# Side-chain replacements in an antibody Fv against glutathione S-transferase

The target was a glutathione S-transferase from Actinomycetes, or possibly one domain of it. Its binding site consisted mostly of loops, with a few helix and strand residues.

Target sequence: MTLQHIALESDWQAAQATGTYPISTRGRLIAEEGFMHCSGSPEQRGGVVSRFYADVTEPLLVLTLDEQALAAHGLDVRYEPAVLGGDELFPHVYGGDLPVGCVSQVDPLER

Starting Fv: VH: EVQLVESGGGLVQPGRSLRLSCAASGFISPYSSTNWVRQAPGKGLEWVSGINMFDGRISYADSVQGRFTISRDNGKNSLYLQMNSLRAEDTALYFCAKQSLLRPPGKTRDVWGQGTMVTVSS VL: QSELTQPRSVSGSPGQSVTISCTGSSSNIGAGMPVHWYQQHPGKAPKLLISGDDERPSGVPDRFSGSKSGNTASLTISGLQAEDEADYYCQSYDDSLKFWVFGTGTDVTVL

In silico complex, binder last:
């Protein structure tokens, strides 16, 4: 399972300067949501892009997270339904803002 | 915060059509549903139709299935209800509403519009 | 269409407590689906009072409280005031039917 998150390039650049990435999903902070929304497969990631980022013209990145690094920083990955009544499980990262060292790979989102 | 404003209501004869619009002022979270709820004069709230904004699932109440079509336009940040083959029992105040699909709901607040009146009378 | 059962009316004197019940089934409240409570004054849109069984949104007085057990949710108004005279609706999600269900509504009268 590959653990990934869609980010604005500008947000990721800001996070590299501060050491932590604070965004849960488009328009929402991790502090507001209580966890970071992630995708566990290319199909889940594609769904997030198509439904929530179709109108975004800014550059987007795919952040790949390192689960060992998450655990070392005390962050917990839980697979939960993304929405009420949903059967599909999505990974959510609990425990606070994301240390940039937990990101093992950064790719441009091709679309 | 998001505000919702409905429009398109009016007086129409049975069998005719109306299209209701709901304009949103602000970002609607992907982890919410957007819905039409109606209230006939002196009656309770009745859910009519909704869209799950996360997976796109659309649902209708039995009373409107096959006659009403819900849709959205993300570019205009709007929700629509196309109402065909209107009947007298469709007479109601129609609300547009947004509700969190998270459990617990998180910090996302539910939002309701003020409603638009639809009167179906011969 | 499924609906949640509420008493038709409840009354109390200023300063008293009233409780409104909301009874559903194993496919909604009994399945653990969240229960929301709305207050509606005549000619106004419904206003959210209680979210997710027991949470008060910002700006809702602490005299409003919610609880849930089994197939039944309850809204309690302690220290009843004249402005609490309104209709009250519970609402949940039916996990079998995959849509909203509303309660039948309760008319609260302040004597």
């Amino acid at each position: 399972m590959t653990l990934q998150h869609i980010a604005l390039e500008s947000d990721w650049q800001a996070a590299q300067a501060t050491g932590t990435y604070p965004i849960s999903t488009r328009g929402r902070l991790i502090a507001e949501e209580g966890f970071m929304h992630c995708s566990g497969s290319p199909e889940q990631r594609g769904g997030v892009v198509s439904r929530f980022y179709a109108d975004v013209t800014e550059p987007l990145l795919v952040l790949t997270l390192d689960e060992q690094a998450l655990a070392a920083h005390g962050l917990d990955v839980r697979y939960e339904p993304a929405v009420l009544g949903g059967d599909e499980l999505f990974p959510h990262v609990y425990g606070g803002d994301l240390p940039v060292g937990c990101v093992s790979q950064v790719d441009p989102l091709e679309r | 915060e998001v505000q919702l404003v409905e429009s398109g209501g009016g007086l129409v004869q049975p069998g005719r059509s109306l299209r209701l619009s709901c304009a949103a002022s602000g970002f609607i979270s992907p982890y919410s549903s957007t819905n039409w709820v109606r209230q006939a004069p002196g009656k309770g709230l009745e859910w009519v139709s909704g869209i799950n904004m996360f997976d796109g699932r659309i649902s209708y109440a039995d009373s409107v299935q096959g006659r009403f079509t819900i849709s959205r336009d993300n570019g205009k940040n709007s929700l629509y209800l196309q109402m065909n083959s209107l009947r007298a029992e469709d007479t109601a105040l129609y609300f547009c509403a947004k509700q969190s699909l998270l459990r617990p709901p998180g910090k996302t607040r539910d939002v309701w519009g003020q409603g638009t009146m639809v009167t179906v009378s011969s | 269409q499924s609906e949640l059962t509420q008493p038709r009316s409840v009354s109390g004197s200023p300063g008293q407590s009233v409780t409104i019940s909301c009874t559903g089934s194993s496919s909604n409240i009994g399945a653990g689906m969240p229960v929301h409570w709305y207050q509606q004054h005549p000619g106004k849109a419904p206003k959210l009072l209680i979210s997710g069984d027991d949470e008060r949104p910002s700006g809702v007085p602490d005299r409003f409280s919610g609880s849930k057990s089994g197939n039944t949710a309850s809204l309690t108004i302690s220290g009843l005031q004249a402005e609490d005279e309104a209709d009250y609706y519970c609402q949940s999600y039916d996990d079998s039917l995959k849509f909203w269900v509303f309660g039948t509504g309760t008319d609260v009268t302040v004597l």

All structures and binding outcomes were computed predictions, and none was measured. Numbering is sequential along each chain, not by an antibody scheme.

In the starting model, heavy Y31 in CDR-H1 hydrogen-bonded to target H37, and heavy F54 in CDR-H2 lay against target F52, A82, V83 and F90. Heavy L101 in CDR-H3 paired its backbone with that of target L84, on which light P34 and Y93 also rested. Each step modified the working design, the best obtained so far.

## 1. Heavy F54W

With heavy F54W, the binder probably bound no differently from the starting design. Tryptophan kept phenylalanine's hydrophobic contacts and backbone hydrogen bond to target R51. It added packing against R51, while heavy F27 lost contact with target R26. The patch seemed to accommodate a larger ring without benefit, and phenylalanine was retained.

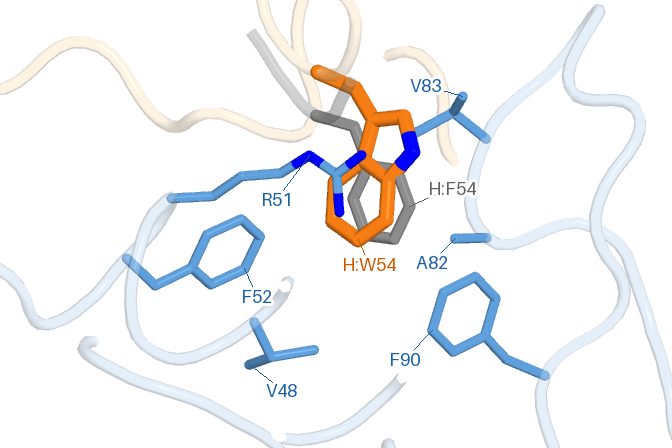
Heavy F54W, with the old side chain in gray, the new in orange, and target R51, F52, A82, V83 and F90 in blue. Only one of the repeated predictions is pictured each time, with dashes for its possible hydrogen bonds; a bond that most other predictions lack is treated as absent in the text.

## 2. Heavy K107R

Heavy K107R was expected to leave affinity intact. This CDR-H3 lysine had hydrogen-bonded to the backbone of target A31 and leaned on E32, whereas arginine only grazed target R28 and E32. The lysine's contacts therefore seemed dispensable, but the replacement was not kept.

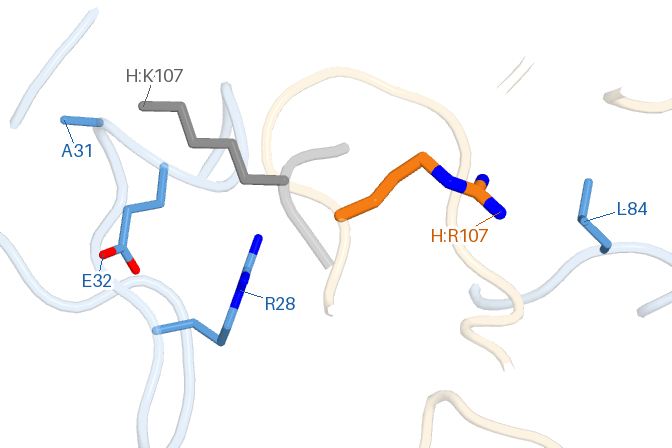
Heavy K107R beside target R28, A31, E32 and L84.

## 3. Heavy K107H

Predicted binding stayed level with heavy K107H. Histidine preserved the packing on target E32 but not the bond to A31. Because histidine is mostly uncharged at neutral pH, a positive charge appeared unnecessary here. The working design was unchanged.

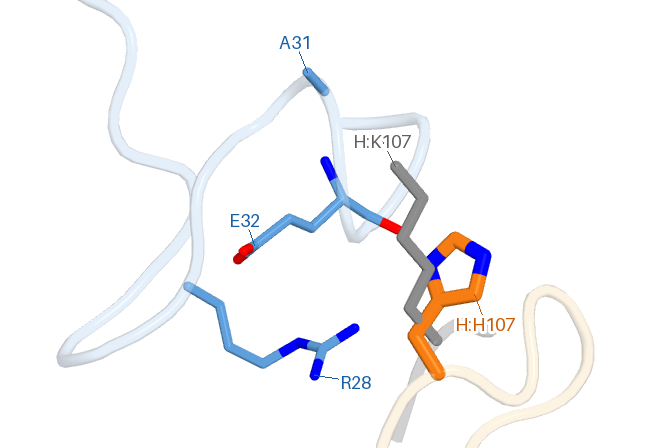
Heavy K107H beside target R28, A31 and E32.

## 4. Heavy P30G and K107W

Together, heavy P30G and K107W appeared neutral in the model. In CDR-H1, proline's packing on target F52 gave way to faint contact between glycine and target R51 and F52. Tryptophan exchanged lysine's contacts for packing on target G27 and R28. Opposing effects could not be excluded, and neither replacement was carried forward.

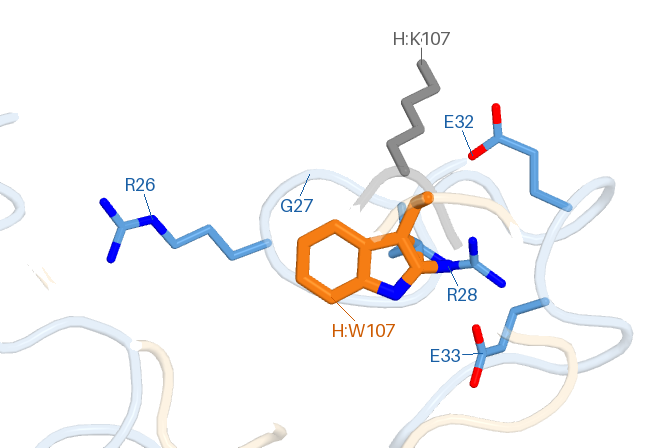
Heavy K107W near target G27, R28 and E32, with the old binder laid onto the new pose.

## 5. Heavy R57N

The heavy R57N variant was predicted to perform like the working design and was set aside. The CDR-H2 arginine had only brushed target G85, and asparagine made no persistent contact, consistent with a peripheral position.

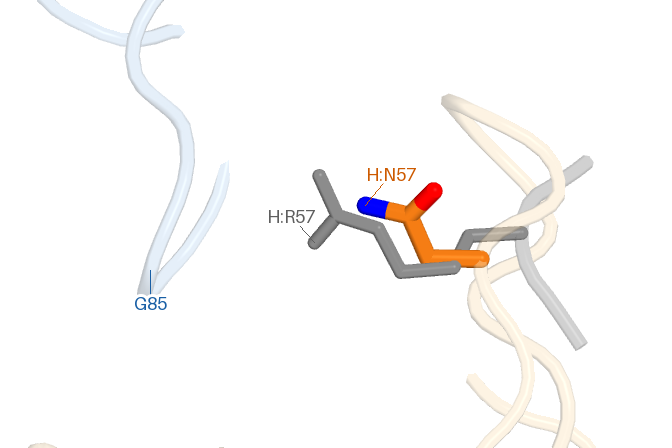
Heavy R57N near target G85.

## 6. Light D95G

Carrying light D95G, the binder was modelled as neither stronger nor weaker. Glycine removed the CDR-L3 aspartate's marginal contact with target G85. Elsewhere, heavy F54 gained packing on target R51 and heavy F27 lost it on target R26. The aspartate seemed to contribute little, and it remained.

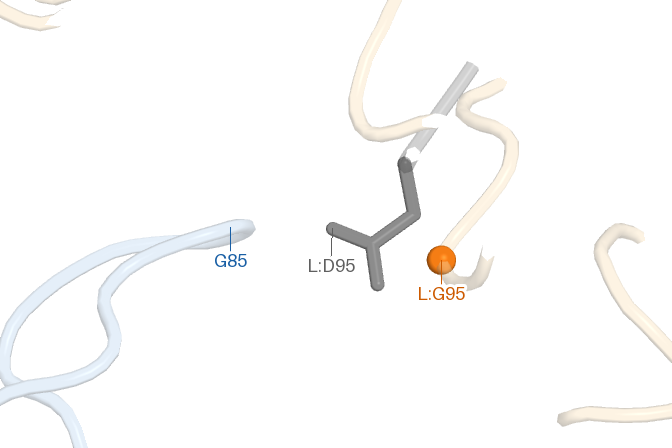
Light D95G near target G85.

## 7. Heavy R103E

Heavy R103E was expected to raise affinity and entered the working design. The CDR-H3 arginine had skimmed target L84, and glutamate merely skimmed target F35 and L84, so direct contacts did not explain the gain.

The charge reversal may have suited a site bearing target R26, R28 and R51. Heavy F54 shifted some packing from target F52 to R51, and heavy R72 no longer lay near the like-charged R51. That repulsion had also disappeared in several neutral steps, however.

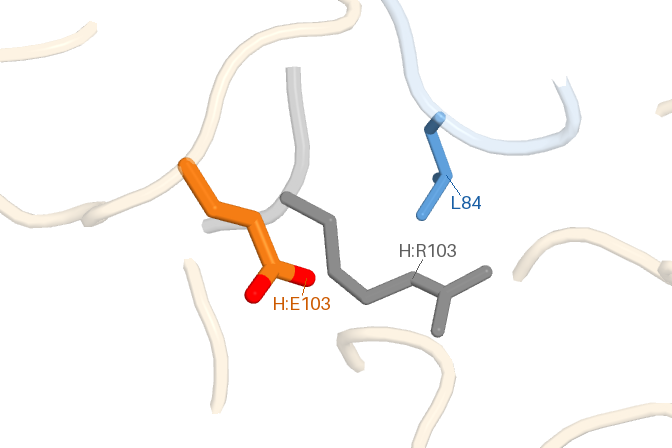
Heavy R103E near target L84.

## 8. Heavy T34M and P104R

Computed binding went up with heavy T34M and P104R, and both were kept. Neither residue at heavy position 34, in CDR-H1, made lasting contact with the target. In CDR-H3, proline's slight contact with target E33 and F35 became arginine's slight contact with target R28.

New packing appeared between heavy Y31 and target R28, heavy F54 and target F52, and light K98 and target G85. This suggested an indirect adjustment of the loops, which could not be assigned to either replacement alone.

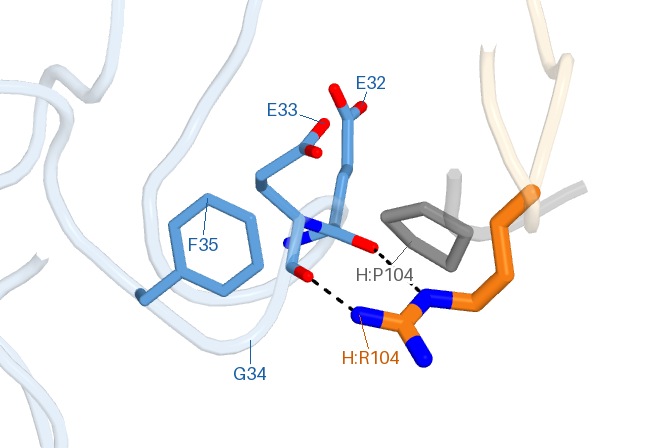
Heavy P104R near target E32, E33, G34 and F35, with the old binder laid onto the new pose.

## 9. Heavy D55Y

In the model, heavy D55Y appeared to boost binding, and it was carried forward. The CDR-H2 aspartate had made no stable contact, whereas tyrosine rested on target V83, plausibly extending the hydrophobic surface buried by heavy F54. Heavy Y31 gained packing on target A82, as did light W100 on target L84. The improvement came despite the loss of a salt bridge between heavy R57 and target D87 and of light K98's packing on target G85.

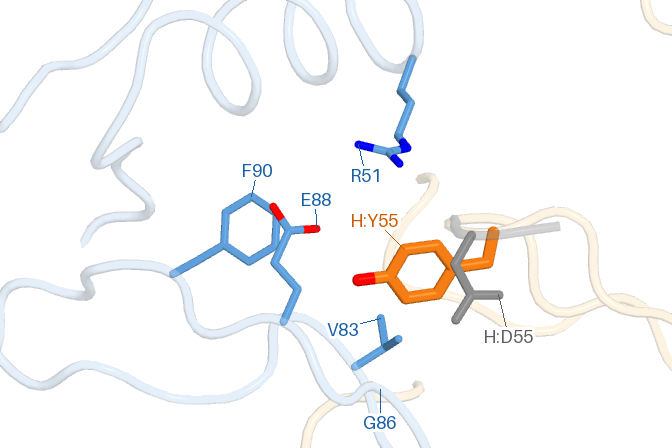
Heavy D55Y among target R51, V83, G86, E88 and F90.

## 10. Heavy L102Y

The heavy L102Y variant was predicted to underperform the working design and was dropped. The CDR-H3 leucine had sat loosely among target E33, H37, A82 and L84. Tyrosine packed against E33 and hydrogen-bonded to it, but heavy Y31 lost its contact with target A82 and heavy T108 its hydrogen bond to target R28. The larger ring may have disturbed the surrounding fit.

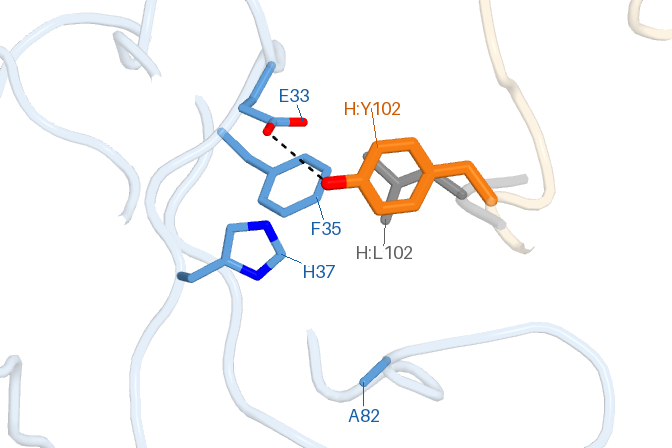
Heavy L102Y among target E33, F35, H37 and A82.

## 11. Heavy S29D

With heavy S29D, the binder probably bound much as the working design did. The CDR-H1 serine had scarcely reached target F52, while aspartate formed a salt bridge with target R28. The cost of stripping water from the charges may have offset their attraction. Serine was retained.

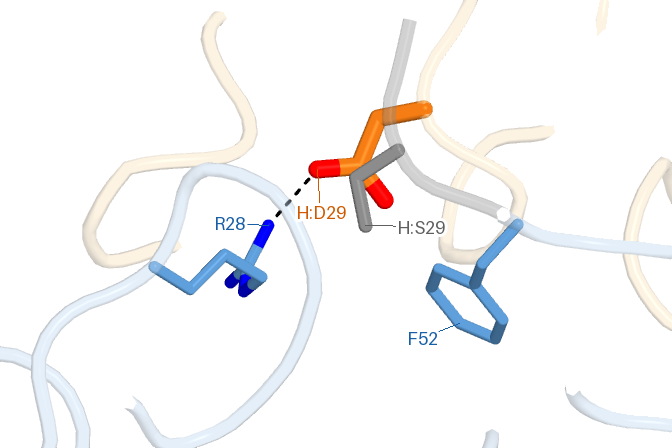
Heavy S29D beside target R28 and F52.

## 12. Heavy P105L

Heavy P105L was expected to lower affinity and was not adopted. Direct contact from this CDR-H3 position was minimal, with target E32 before and E33 after. However, heavy Y31 lost its packing on target A82 and light W100 its packing on target L84. Proline restricts the backbone and may have held the loop in a favorable shape.

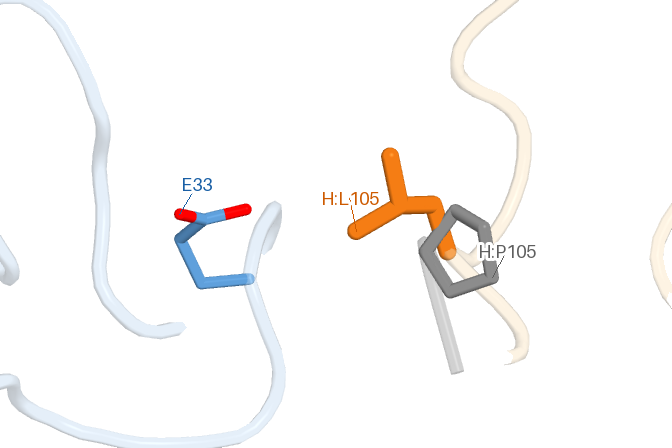
Heavy P105L near target E33.

## 13. Heavy R57M

Modelled binding held steady with heavy R57M, so arginine stayed. Methionine, like asparagine earlier, gave up a glancing contact with target G85. Heavy K107 gained a salt bridge with target E32, while heavy Y31 lost its packing on target A82. That loss alone was therefore not a reliable sign of weaker predicted binding.

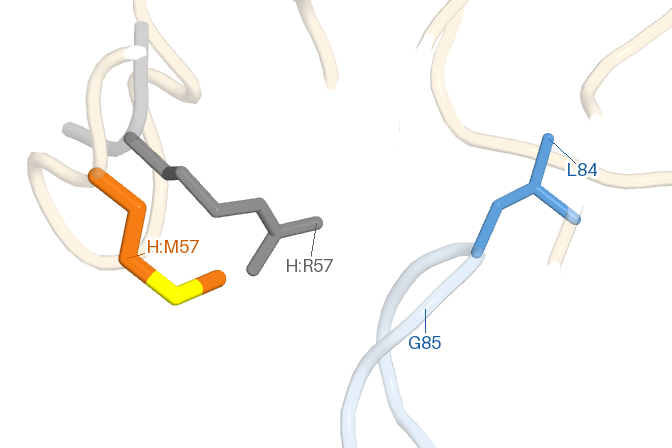
Heavy R57M near target L84 and G85.

## 14. Heavy F54Y

Carrying heavy F54Y, the binder was predicted to be weaker than the working design, which kept phenylalanine. Both rings contacted target R51, F52, A82, V83 and F90, but heavy T108 lost its bond to target R28 and heavy Y31 its contact with target A82. Since the larger tryptophan had been tolerated in step 1, a hydroxyl in a largely nonpolar patch seemed a likelier cause than size alone.

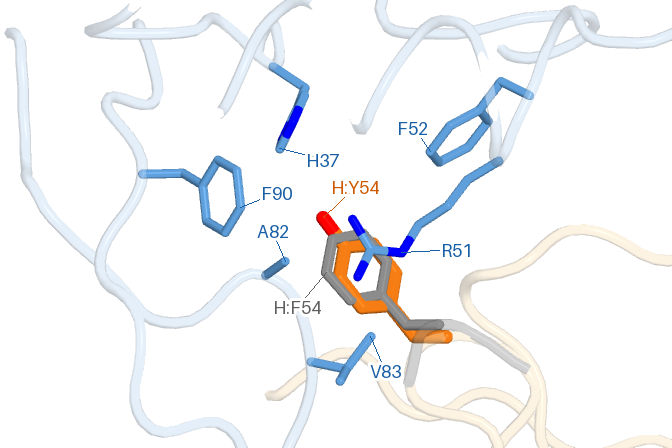
Heavy F54Y among target H37, R51, F52, A82, V83 and F90.

## 15. Heavy L101Y

Heavy L101Y was expected to lower affinity sharply and was discarded. Tyrosine packed on target V83 and L84 but lacked leucine's backbone-to-backbone hydrogen bond with L84. Light W100 lost its packing on target L84 and heavy T108 its bond to target R28, which now lay near the like-charged heavy R109. A new hydrogen bond from light K98 to target G85 did not compensate. The bulkier ring probably pushed CDR-H3 out of alignment with the target loop.

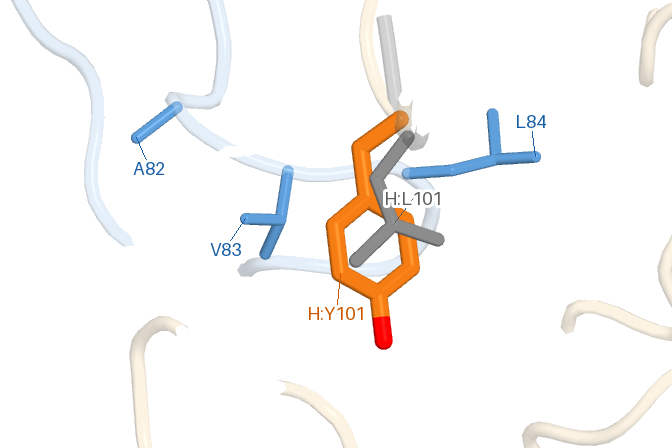
Heavy L101Y beside target A82, V83 and L84.

## 16. Heavy L102F

Predicted binding fell steeply with heavy L102F, and leucine remained. Phenylalanine turned leucine's loose contacts into packing on target E33 and H37, with no losses elsewhere, so the contacts did not explain the fall. Taken with step 10, the result suggested that a rigid aromatic ring fitted poorly beside these polar residues, with tyrosine's hydrogen bond perhaps softening the penalty.

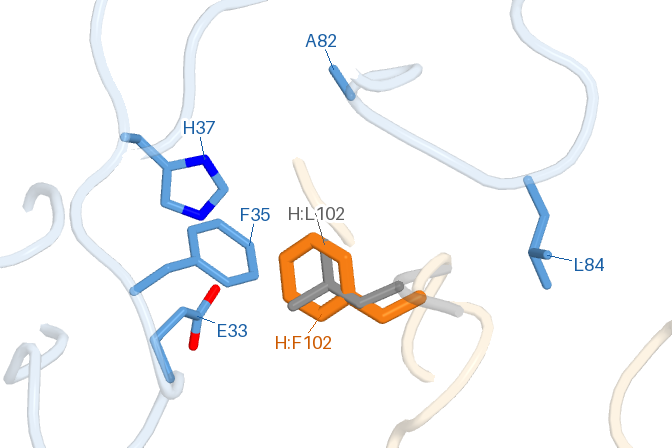
Heavy L102F among target E33, F35, H37, A82 and L84.

## 17. Heavy F54W and Y55D

Together, heavy F54W and Y55D appeared to compromise modelled binding, and neither was kept. Tryptophan preserved phenylalanine's contacts and added target H37, while aspartate gave up tyrosine's packing on target V83. Steps 1 and 9, which isolated these positions in earlier designs, pointed to the loss of tyrosine as the likelier cause.

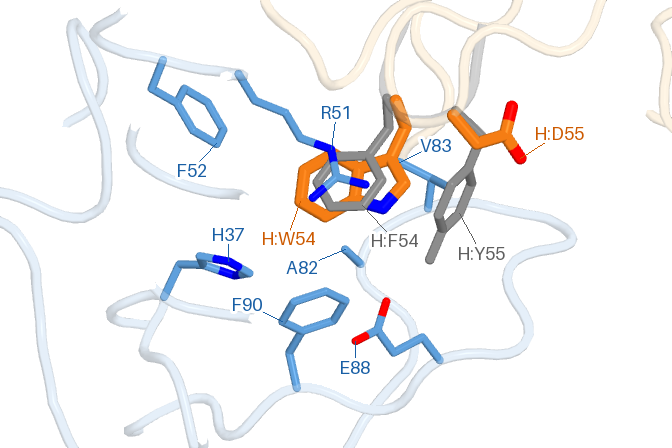
Heavy F54W and Y55D among target H37, R51, F52, V83 and F90.

## The final design and the target's preferences

The best design carried heavy T34M, D55Y, R103E and P104R. It was predicted to bind far better than the starting Fv, and its interface was modelled with confidence.

Final Fv: VH: EVQLVESGGGLVQPGRSLRLSCAASGFISPYSSMNWVRQAPGKGLEWVSGINMFYGRISYADSVQGRFTISRDNGKNSLYLQMNSLRAEDTALYFCAKQSLLERPGKTRDVWGQGTMVTVSS VL: QSELTQPRSVSGSPGQSVTISCTGSSSNIGAGMPVHWYQQHPGKAPKLLISGDDERPSGVPDRFSGSKSGNTASLTISGLQAEDEADYYCQSYDDSLKFWVFGTGTDVTVL

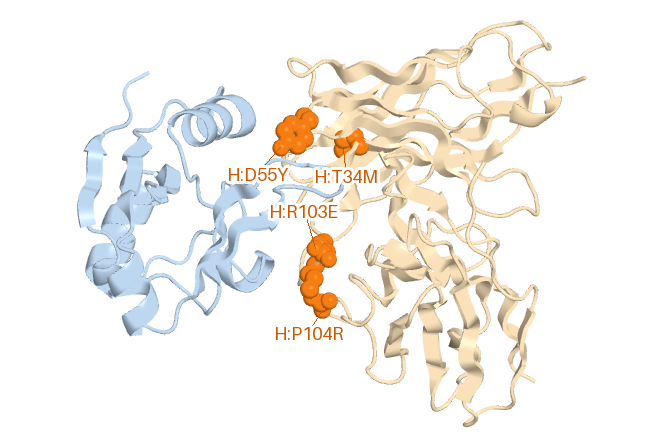
The whole final complex, with the target in pale blue, the binder in pale orange and side chains that differ from the start as orange spheres.

The predictions favored hydrophobic cover over target F52, A82, V83, L84 and F90. Phenylalanine suited heavy position 54, and tyrosine was preferred to aspartate at 55. Heavy L101 supplied the backbone bond to target L84, which light P34, Y93 and W100 surrounded. Heavy Y31 and T108 hydrogen-bonded to target H37 and R28, respectively, although neither was varied. The model also favored leucine at heavy 102, glutamate over arginine at 103, proline at 105, and heavy M34 and R104 as a pair.

The predictions argued against tyrosine at heavy 54 or 101, phenylalanine or tyrosine at heavy 102, and leucine at heavy 105. Replacements at heavy 29, 57 and 107 and light 95 made little difference. Added contacts alone did not ensure better predicted binding, and preserving the fit of CDR-H3 appeared to matter more.